Shaping a Minibinder for a GyrI-like Protein

The starting design is a 63-residue minibinder with two helices and no reliably predicted position on its target, a GyrI-like small molecule binding domain-containing protein from Actinomycetes. Every structure and every effect on binding described here comes from computation, not experiment.

Target: MTDGAALFVRFQGTERDPRGRFPGVFALANRLARSGRLDAAQYRFWRAGNDWYDAHVTDPSQVDPRVYDPDVHPGATAWFKTTSAEPVARVTGYLELLASHGVPCRRVESPSPGRVVYEDADQIVVVPW

Starting design: MKTKRERMKELFEKIFDLLEEIYMQLIALEESSKEPKEEIKKLIEEIKKIREAVYEAYEEIFL

Modelled complex:
Amino acid sequence: MTDGAALFVRFQGTERDPRGRFPGVFALANRLARSGRLDAAQYRFWRAGNDWYDAHVTDPSQVDPRVYDPDVHPGATAWFKTTSAEPVARVTGYLELLASHGVPCRRVESPSPGRVVYEDADQIVVVPW
Amino acid sequence: MKTKRERMKELFEKIFDLLEEIYMQLIALEESSKEPKEEIKKLIEEIKKIREAVYEAYEEIFL
Repeated sequence: MTDGAALFVRFQGTERDPRGRFPGVFALANRLARSGRLDAAQYRFWRAGNDWYDAHVTDPSQVDPRVYDPDVHPGATAWFKTTSAEPVARVTGYLELLASHGVPCRRVESPSPGRVVYEDADQIVVVPW
Repeated sequence: MKTKRERMKELFEKIFDLLEEIYMQLIALEESSKEPKEEIKKLIEEIKKIREAVYEAYEEIFL
């Protein structure tokens, strides 16, 4: 890979939610789980996967409680750094889960997805341009 | 200071966490039990119905 590759990636749905945003891959999966649509194996995957992210990727709202406040950061979305190999790779199972329920989810890449309002080793949160 | 709406959202999140715990315990019980598997399976289906109902209420209020 040469310089100039996209630096950030977000996995998001293809339909806007009622607030006008494309929901992220985790929001889509959580919706399936909480609406009772996952079978036992899928539910175990979802629980274990969420546990892994909870343990290994910082929740930006725990560092900055206002990071996702729509009055402070309208439309804030989180993007993984493409160099964050394991968090990005682990999304694959979530994509398979969504596909099995007919829920489309796209990988979107950008070198500059917006104004950065939070950053850590694995991710940024941006207010979109 | 939390509003009534914010407190209600937190209550729903706690309910989802509890339903998830019960569901996972039933799955584990089903896998470890030779008898009575059909009763455990029925309880699993009842928990799914409760989750659906709770999520529908949450969706009506917050989404």

Each step makes one mutation in the template, the best design so far.

1. What is the predicted binding outcome of E31Y, in the binder's first helix, where Glu31 has no dependable contacts? Result: A reduction. The tyrosine variant also lacks a settled pose, so contacts cannot explain the drop.

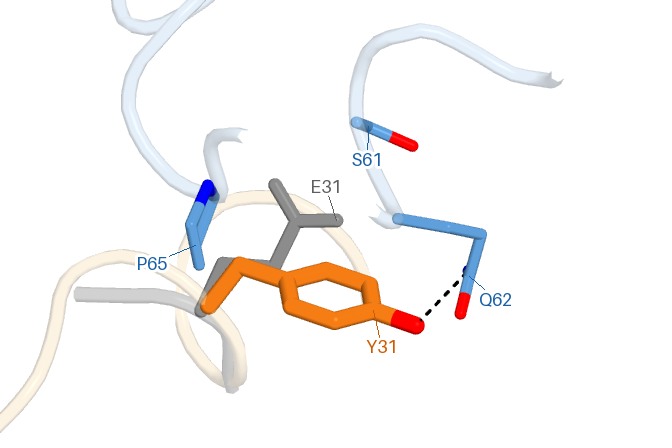
E31Y near target Ser61, Gln62 and Pro65, with the old binder overlaid on the new pose (old side chain gray, new orange, target residues blue). Only one of the repeated predictions is pictured each time, with dashes for its possible hydrogen bonds; the text goes by what most predictions agree on, which may be fewer bonds.

2. Binder Glu20, in the same helix, has no established partner either. Would the shorter acid of E20D be preferred for engaging the target? Result: No, neither is predicted to bind better. Placement remains uncertain.

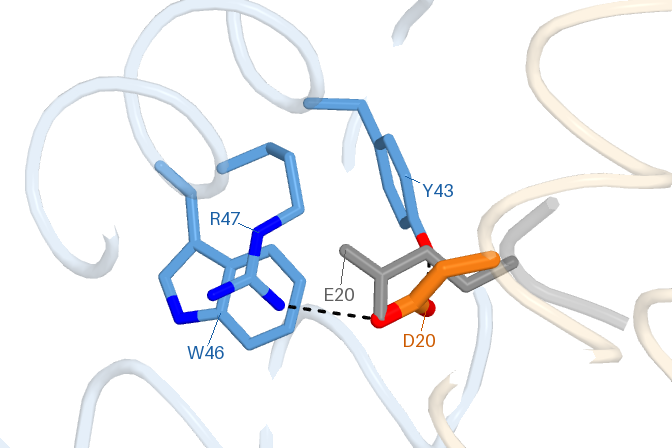
E20D beside target Tyr43, Trp46 and Arg47.

3. Does Y55R, replacing a second-helix tyrosine with no reliable contacts, make the binder stickier? Result: No, it is modelled as less sticky. With neither version convincingly docked, the cause is unclear.

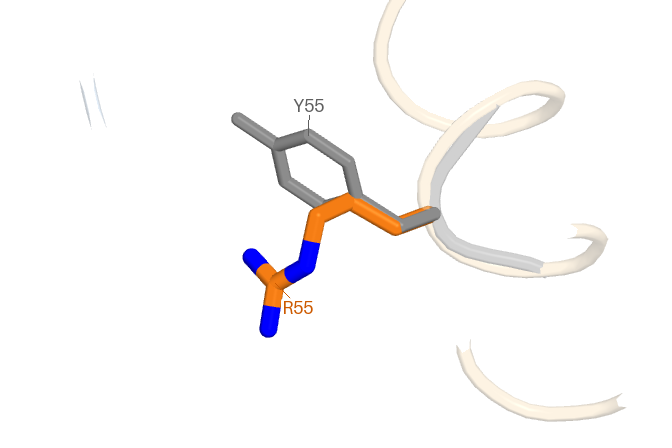
Y55R, with the old binder overlaid on the new pose and no target residue close enough to draw.

4. Binder Arg51, in the second helix, also has no defined contacts. Is R51Q a gain-of-affinity mutation? Result: Yes, predicted affinity improves greatly, and this becomes the template. The binder now docks convincingly, with Gln51 resting against target Gly36 and hydrogen bonding to Tyr43. The site is rich in arginines, so removing a positive charge may relieve repulsion.

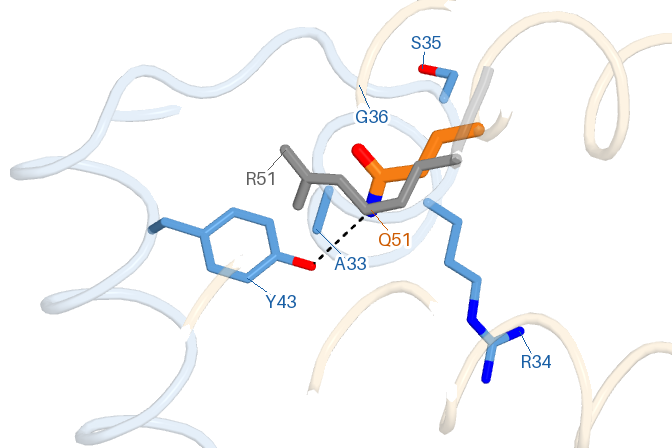
R51Q among target Ala33, Arg34, Ser35, Gly36 and Tyr43.

5. Binder Glu20 now forms salt bridges with target Arg34 and Arg47 and lies against Tyr43 and Trp46. Is E20R positive, negative or null for predicted affinity? Result: Strongly negative, most likely. The pose shifts, and Arg20 hydrogen bonds to the backbone of target Leu38 and Asp39 while touching Tyr43. Binder Tyr23 loses its backbone hydrogen bonds and its packing. The target's arginines probably repel the new charge.

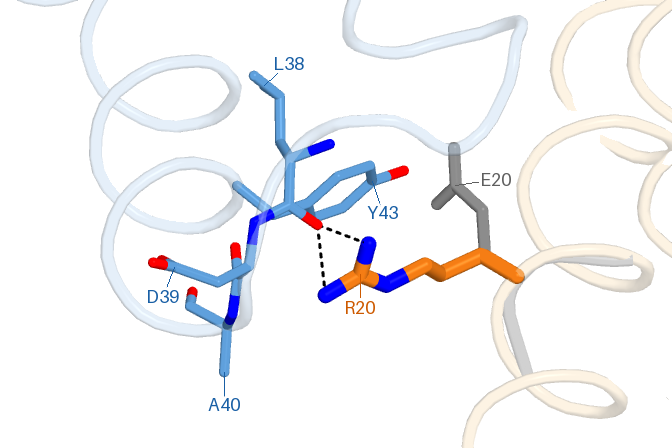
E20R near target Leu38, Asp39, Ala40 and Tyr43, with the old binder overlaid on the new pose.

6. What is the computed outcome of E13L, which removes a first-helix salt bridge to target Arg34? Result: No meaningful shift, so the template stays. Leu13 only grazes Arg34, and binder Tyr55 loses a hydrogen bond to target Arg31. Both interactions appear dispensable.

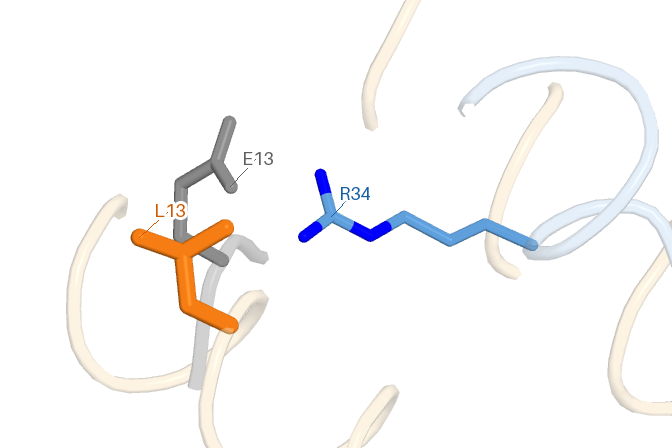
E13L beside target Arg34.

7. Binder Glu52, in the second helix, just brushes target Ser35. Would the E52V variant be preferred? Result: No, the template is predicted to bind better. Val52 makes the same faint contact. The Tyr55 bond to target Arg31 disappears, but that was tolerated in step 6, so contacts explain little. Valine's poor fit to helices or the lost negative charge may matter.

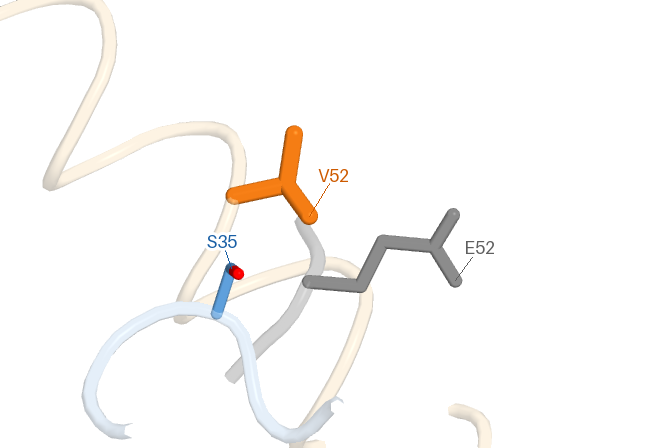
E52V beside target Ser35.

8. Does A28N, at a first-helix alanine with no consistent target contact, make the binder stickier? Result: Yes, it is expected to be stickier, and it is carried forward. Asn28 hydrogen bonds to target Arg44. Its amide oxygen can accept a bond from arginine, which alanine's methyl cannot, and this probably accounts for the gain.

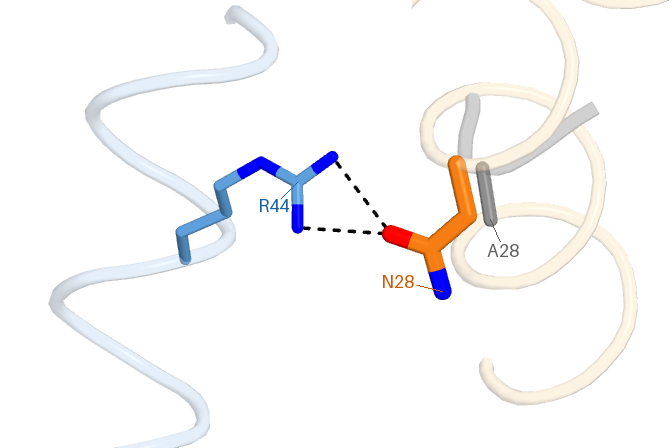
A28N beside target Arg44.

9. Binder Glu20 pairs with target Arg34, makes a backbone hydrogen bond to Tyr43, and lies against Tyr43 and Trp46. Is E20P a gain-of-affinity mutation? Result: No, it reduces predicted affinity. Pro20 keeps only the Tyr43 packing. Binder Glu13, Tyr23 and Ile27 lose contacts with target Arg34, Leu38 and Arg44, respectively, suggesting that proline distorts the helix.

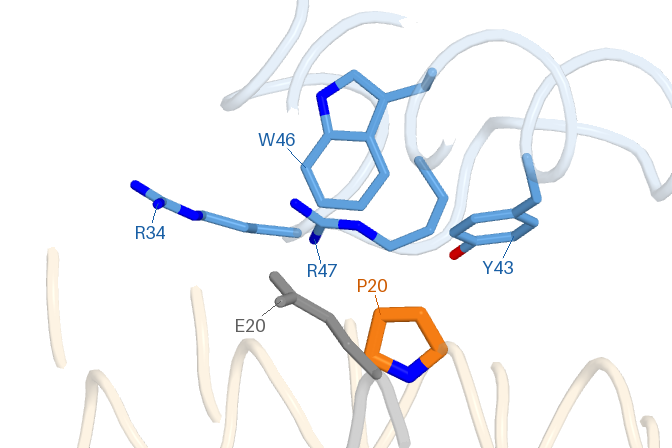
E20P among target Arg34, Tyr43, Trp46 and Arg47.

10. How does E20L, replacing that same glutamate and its Arg34 salt bridge, rate for predicted affinity? Result: Null, most likely, so Glu20 stays. Leu20 nestles against target Ala33, Tyr43 and Trp46, while binder Ile27 loses touch with target Arg44 and binder Lys48 with target Gly36. Hydrophobic packing seems to offset the losses.

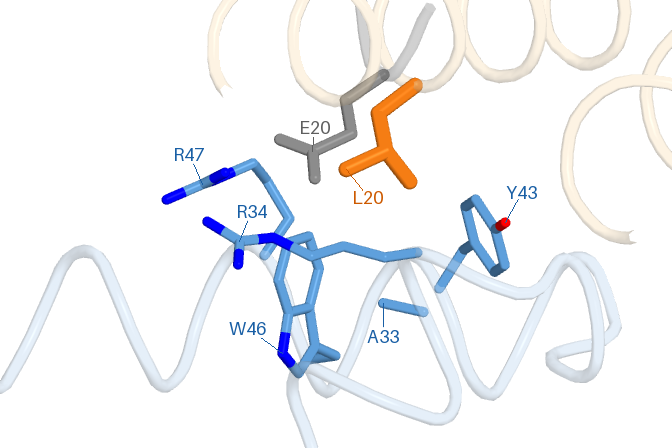
E20L among target Ala33, Arg34, Tyr43, Trp46 and Arg47.

11. Binder Met24, one helical turn along, rests on target Tyr43. What is the modelled outcome of M24E? Result: An improvement, and the template now includes it. Glu24 rests on the same tyrosine, so contacts do not explain the gain. A polar side chain may suit this spot near target Arg44 and Arg47 better than methionine.

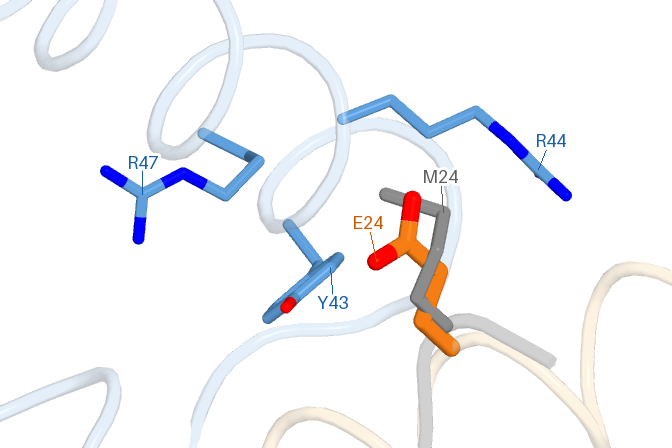
M24E near target Tyr43, Arg44 and Arg47.

12. Binder Tyr23 hydrogen bonds to the backbone of target Leu38 and Ala40 and leans on Tyr43. Would Y23L be preferred? Result: No, the template is predicted to bind far better. Leu23 still touches Tyr43 but makes neither hydrogen bond, and binder Ile27 slips off target Arg44. Tyrosine's hydroxyl probably anchors the helix where the target's loop meets its next helix.

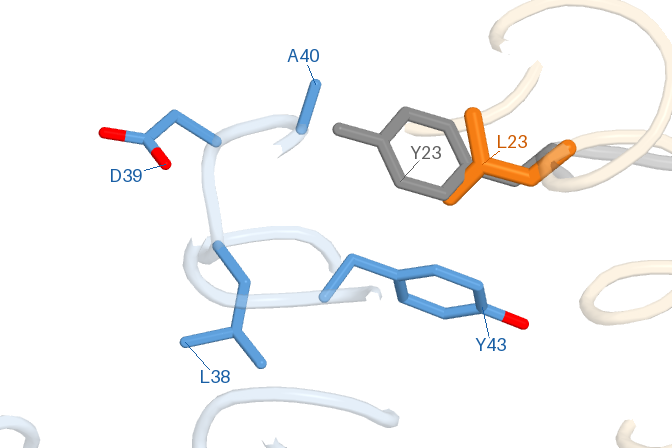
Y23L near target Leu38, Asp39, Ala40 and Tyr43.

13. Binder Glu31 now forms a salt bridge with target Arg44. Does E31L make the binder stickier? Result: No, it is computed to be less sticky. Leu31 scarcely reaches Arg44, and binder Ile27 loses its packing there. Charge pairing seems more useful here than a hydrophobic side chain.

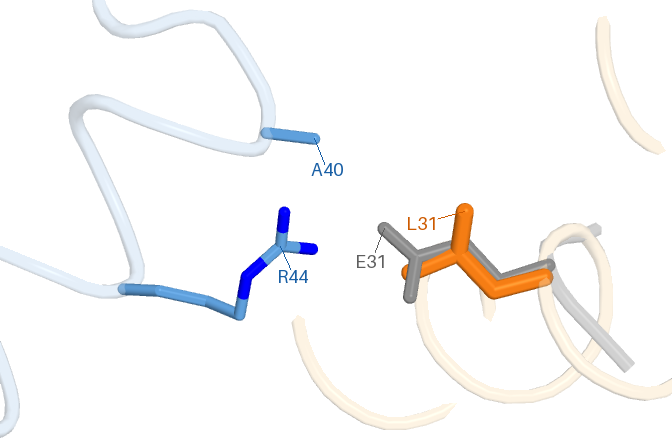
E31L near target Ala40 and Arg44.

14. Is E24S, shortening the binder glutamate that lies on target Tyr43, a gain-of-affinity mutation? Result: No, predicted affinity is essentially unchanged, and Glu24 stays. Ser24 keeps the contact. This suggests that the gain in step 11 owed more to replacing methionine with something polar than to negative charge.

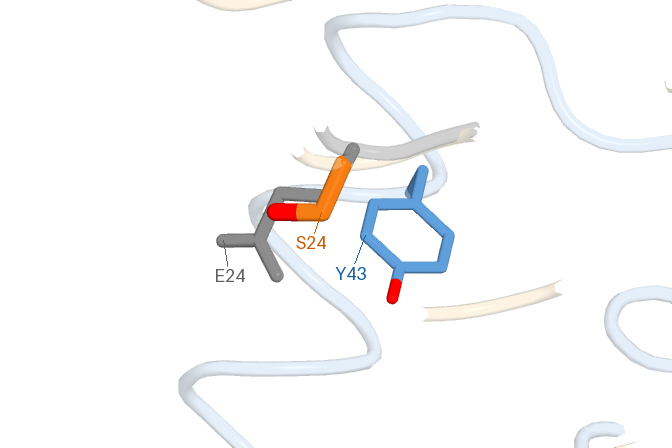
E24S beside target Tyr43.

15. Binder Phe16, in the first helix, sits against target Arg34. Is F16Y positive, negative or null for predicted affinity? Result: Strongly negative, most likely. The binder no longer has a trustworthy pose. Tyrosine adds only a hydroxyl, which may be crowded or buried without a partner against the target's helix.

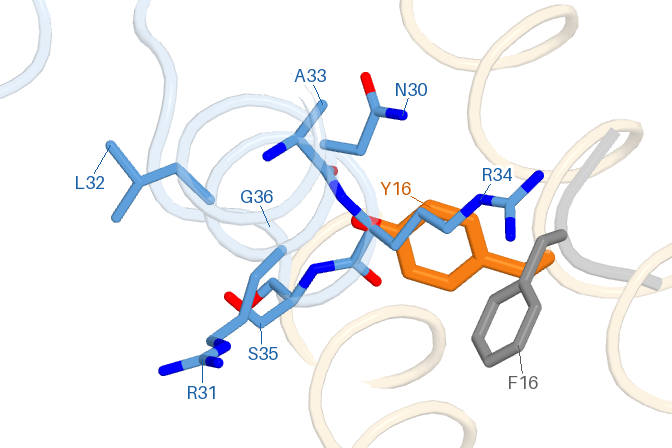
F16Y near target residues Asn30 to Gly36, including Arg34, with the variant overlaid on the template's pose.

16. Binder Ile27 fits against target Ala40 and Arg44. What is the predicted outcome of I27W? Result: A large reduction. The variant cannot be placed with confidence, plausibly because tryptophan's double ring is too bulky for the space between the helices.

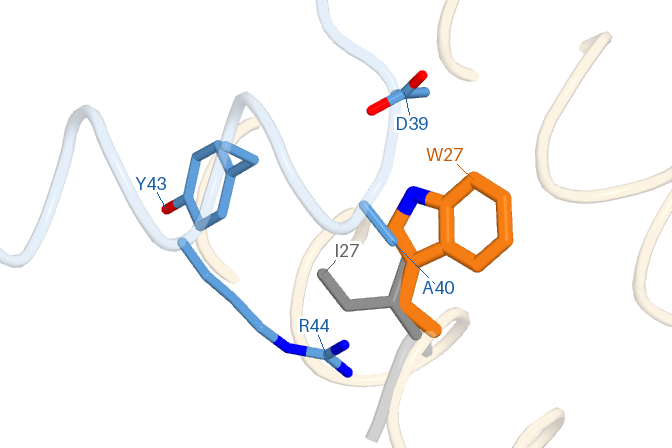
I27W near target Asp39, Ala40, Tyr43 and Arg44.

17. Binder Glu20 still pairs with target Arg34, makes a backbone hydrogen bond to Tyr43 and touches Trp46. Would E20L be preferred on the current template? Result: Yes, it is predicted to bind better, and it is kept. Leu20 again packs against target Ala33, Tyr43 and Trp46. Binder Glu24 gains a hydrogen bond to Tyr43, while binder Glu13 loses its Arg34 salt bridge. Only M24E separates this template from that of step 10, so leucine's benefit appears to depend on its neighbor.

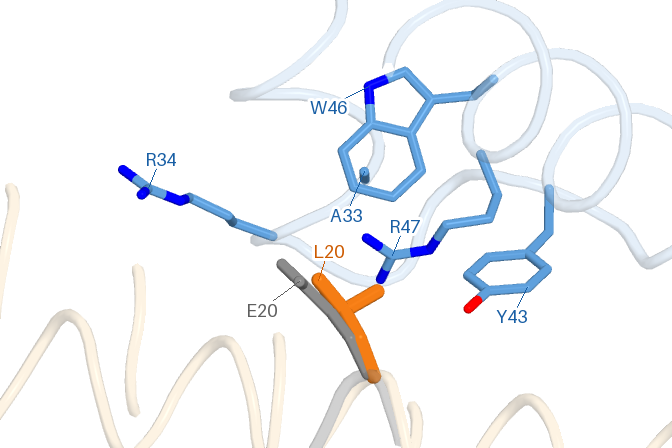
E20L among target Ala33, Arg34, Tyr43, Trp46 and Arg47.

The best design carries E20L+M24E+A28N+R51Q. It has a confidently modelled interface and is predicted to bind far better than the starting design.

Final design: MKTKRERMKELFEKIFDLLLEIYEQLINLEESSKEPKEEIKKLIEEIKKIQEAVYEAYEEIFL

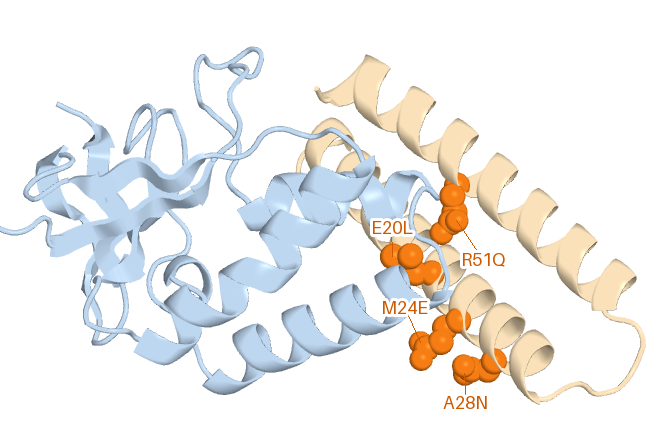
The final complex, with the target pale blue, the binder pale orange and the mutated side chains as orange spheres.

What does this target want from a binder? The predictions favor a helix laid across target Tyr43, with hydrophobic side chains of the right size: binder Phe16 on Arg34, Leu20 against Ala33, Tyr43 and Trp46, and Ile27 against Ala40, Tyr43 and Arg44. They favor tyrosine at binder position 23 to bond with the backbone of target Leu38 and Ala40. Polar groups complete this face, with glutamate at 24 bonding to target Tyr43 (serine did about as well before Leu20 arrived), and Asn28 and Glu31 engaging target Arg44.

On the binder's second helix, the predictions favor neutral Gln51 beside target Gly36. Binder Lys48 bonds to the backbone of target Leu38, and binder Tyr55 covers target Arg31, Arg34 and Ser35, though neither was varied in a docked design.

The predictions disfavor arginine at binder positions 20 and 51, proline at 20, an added hydroxyl at 16, tryptophan at 27, leucine at 23 or 31, and valine at 52.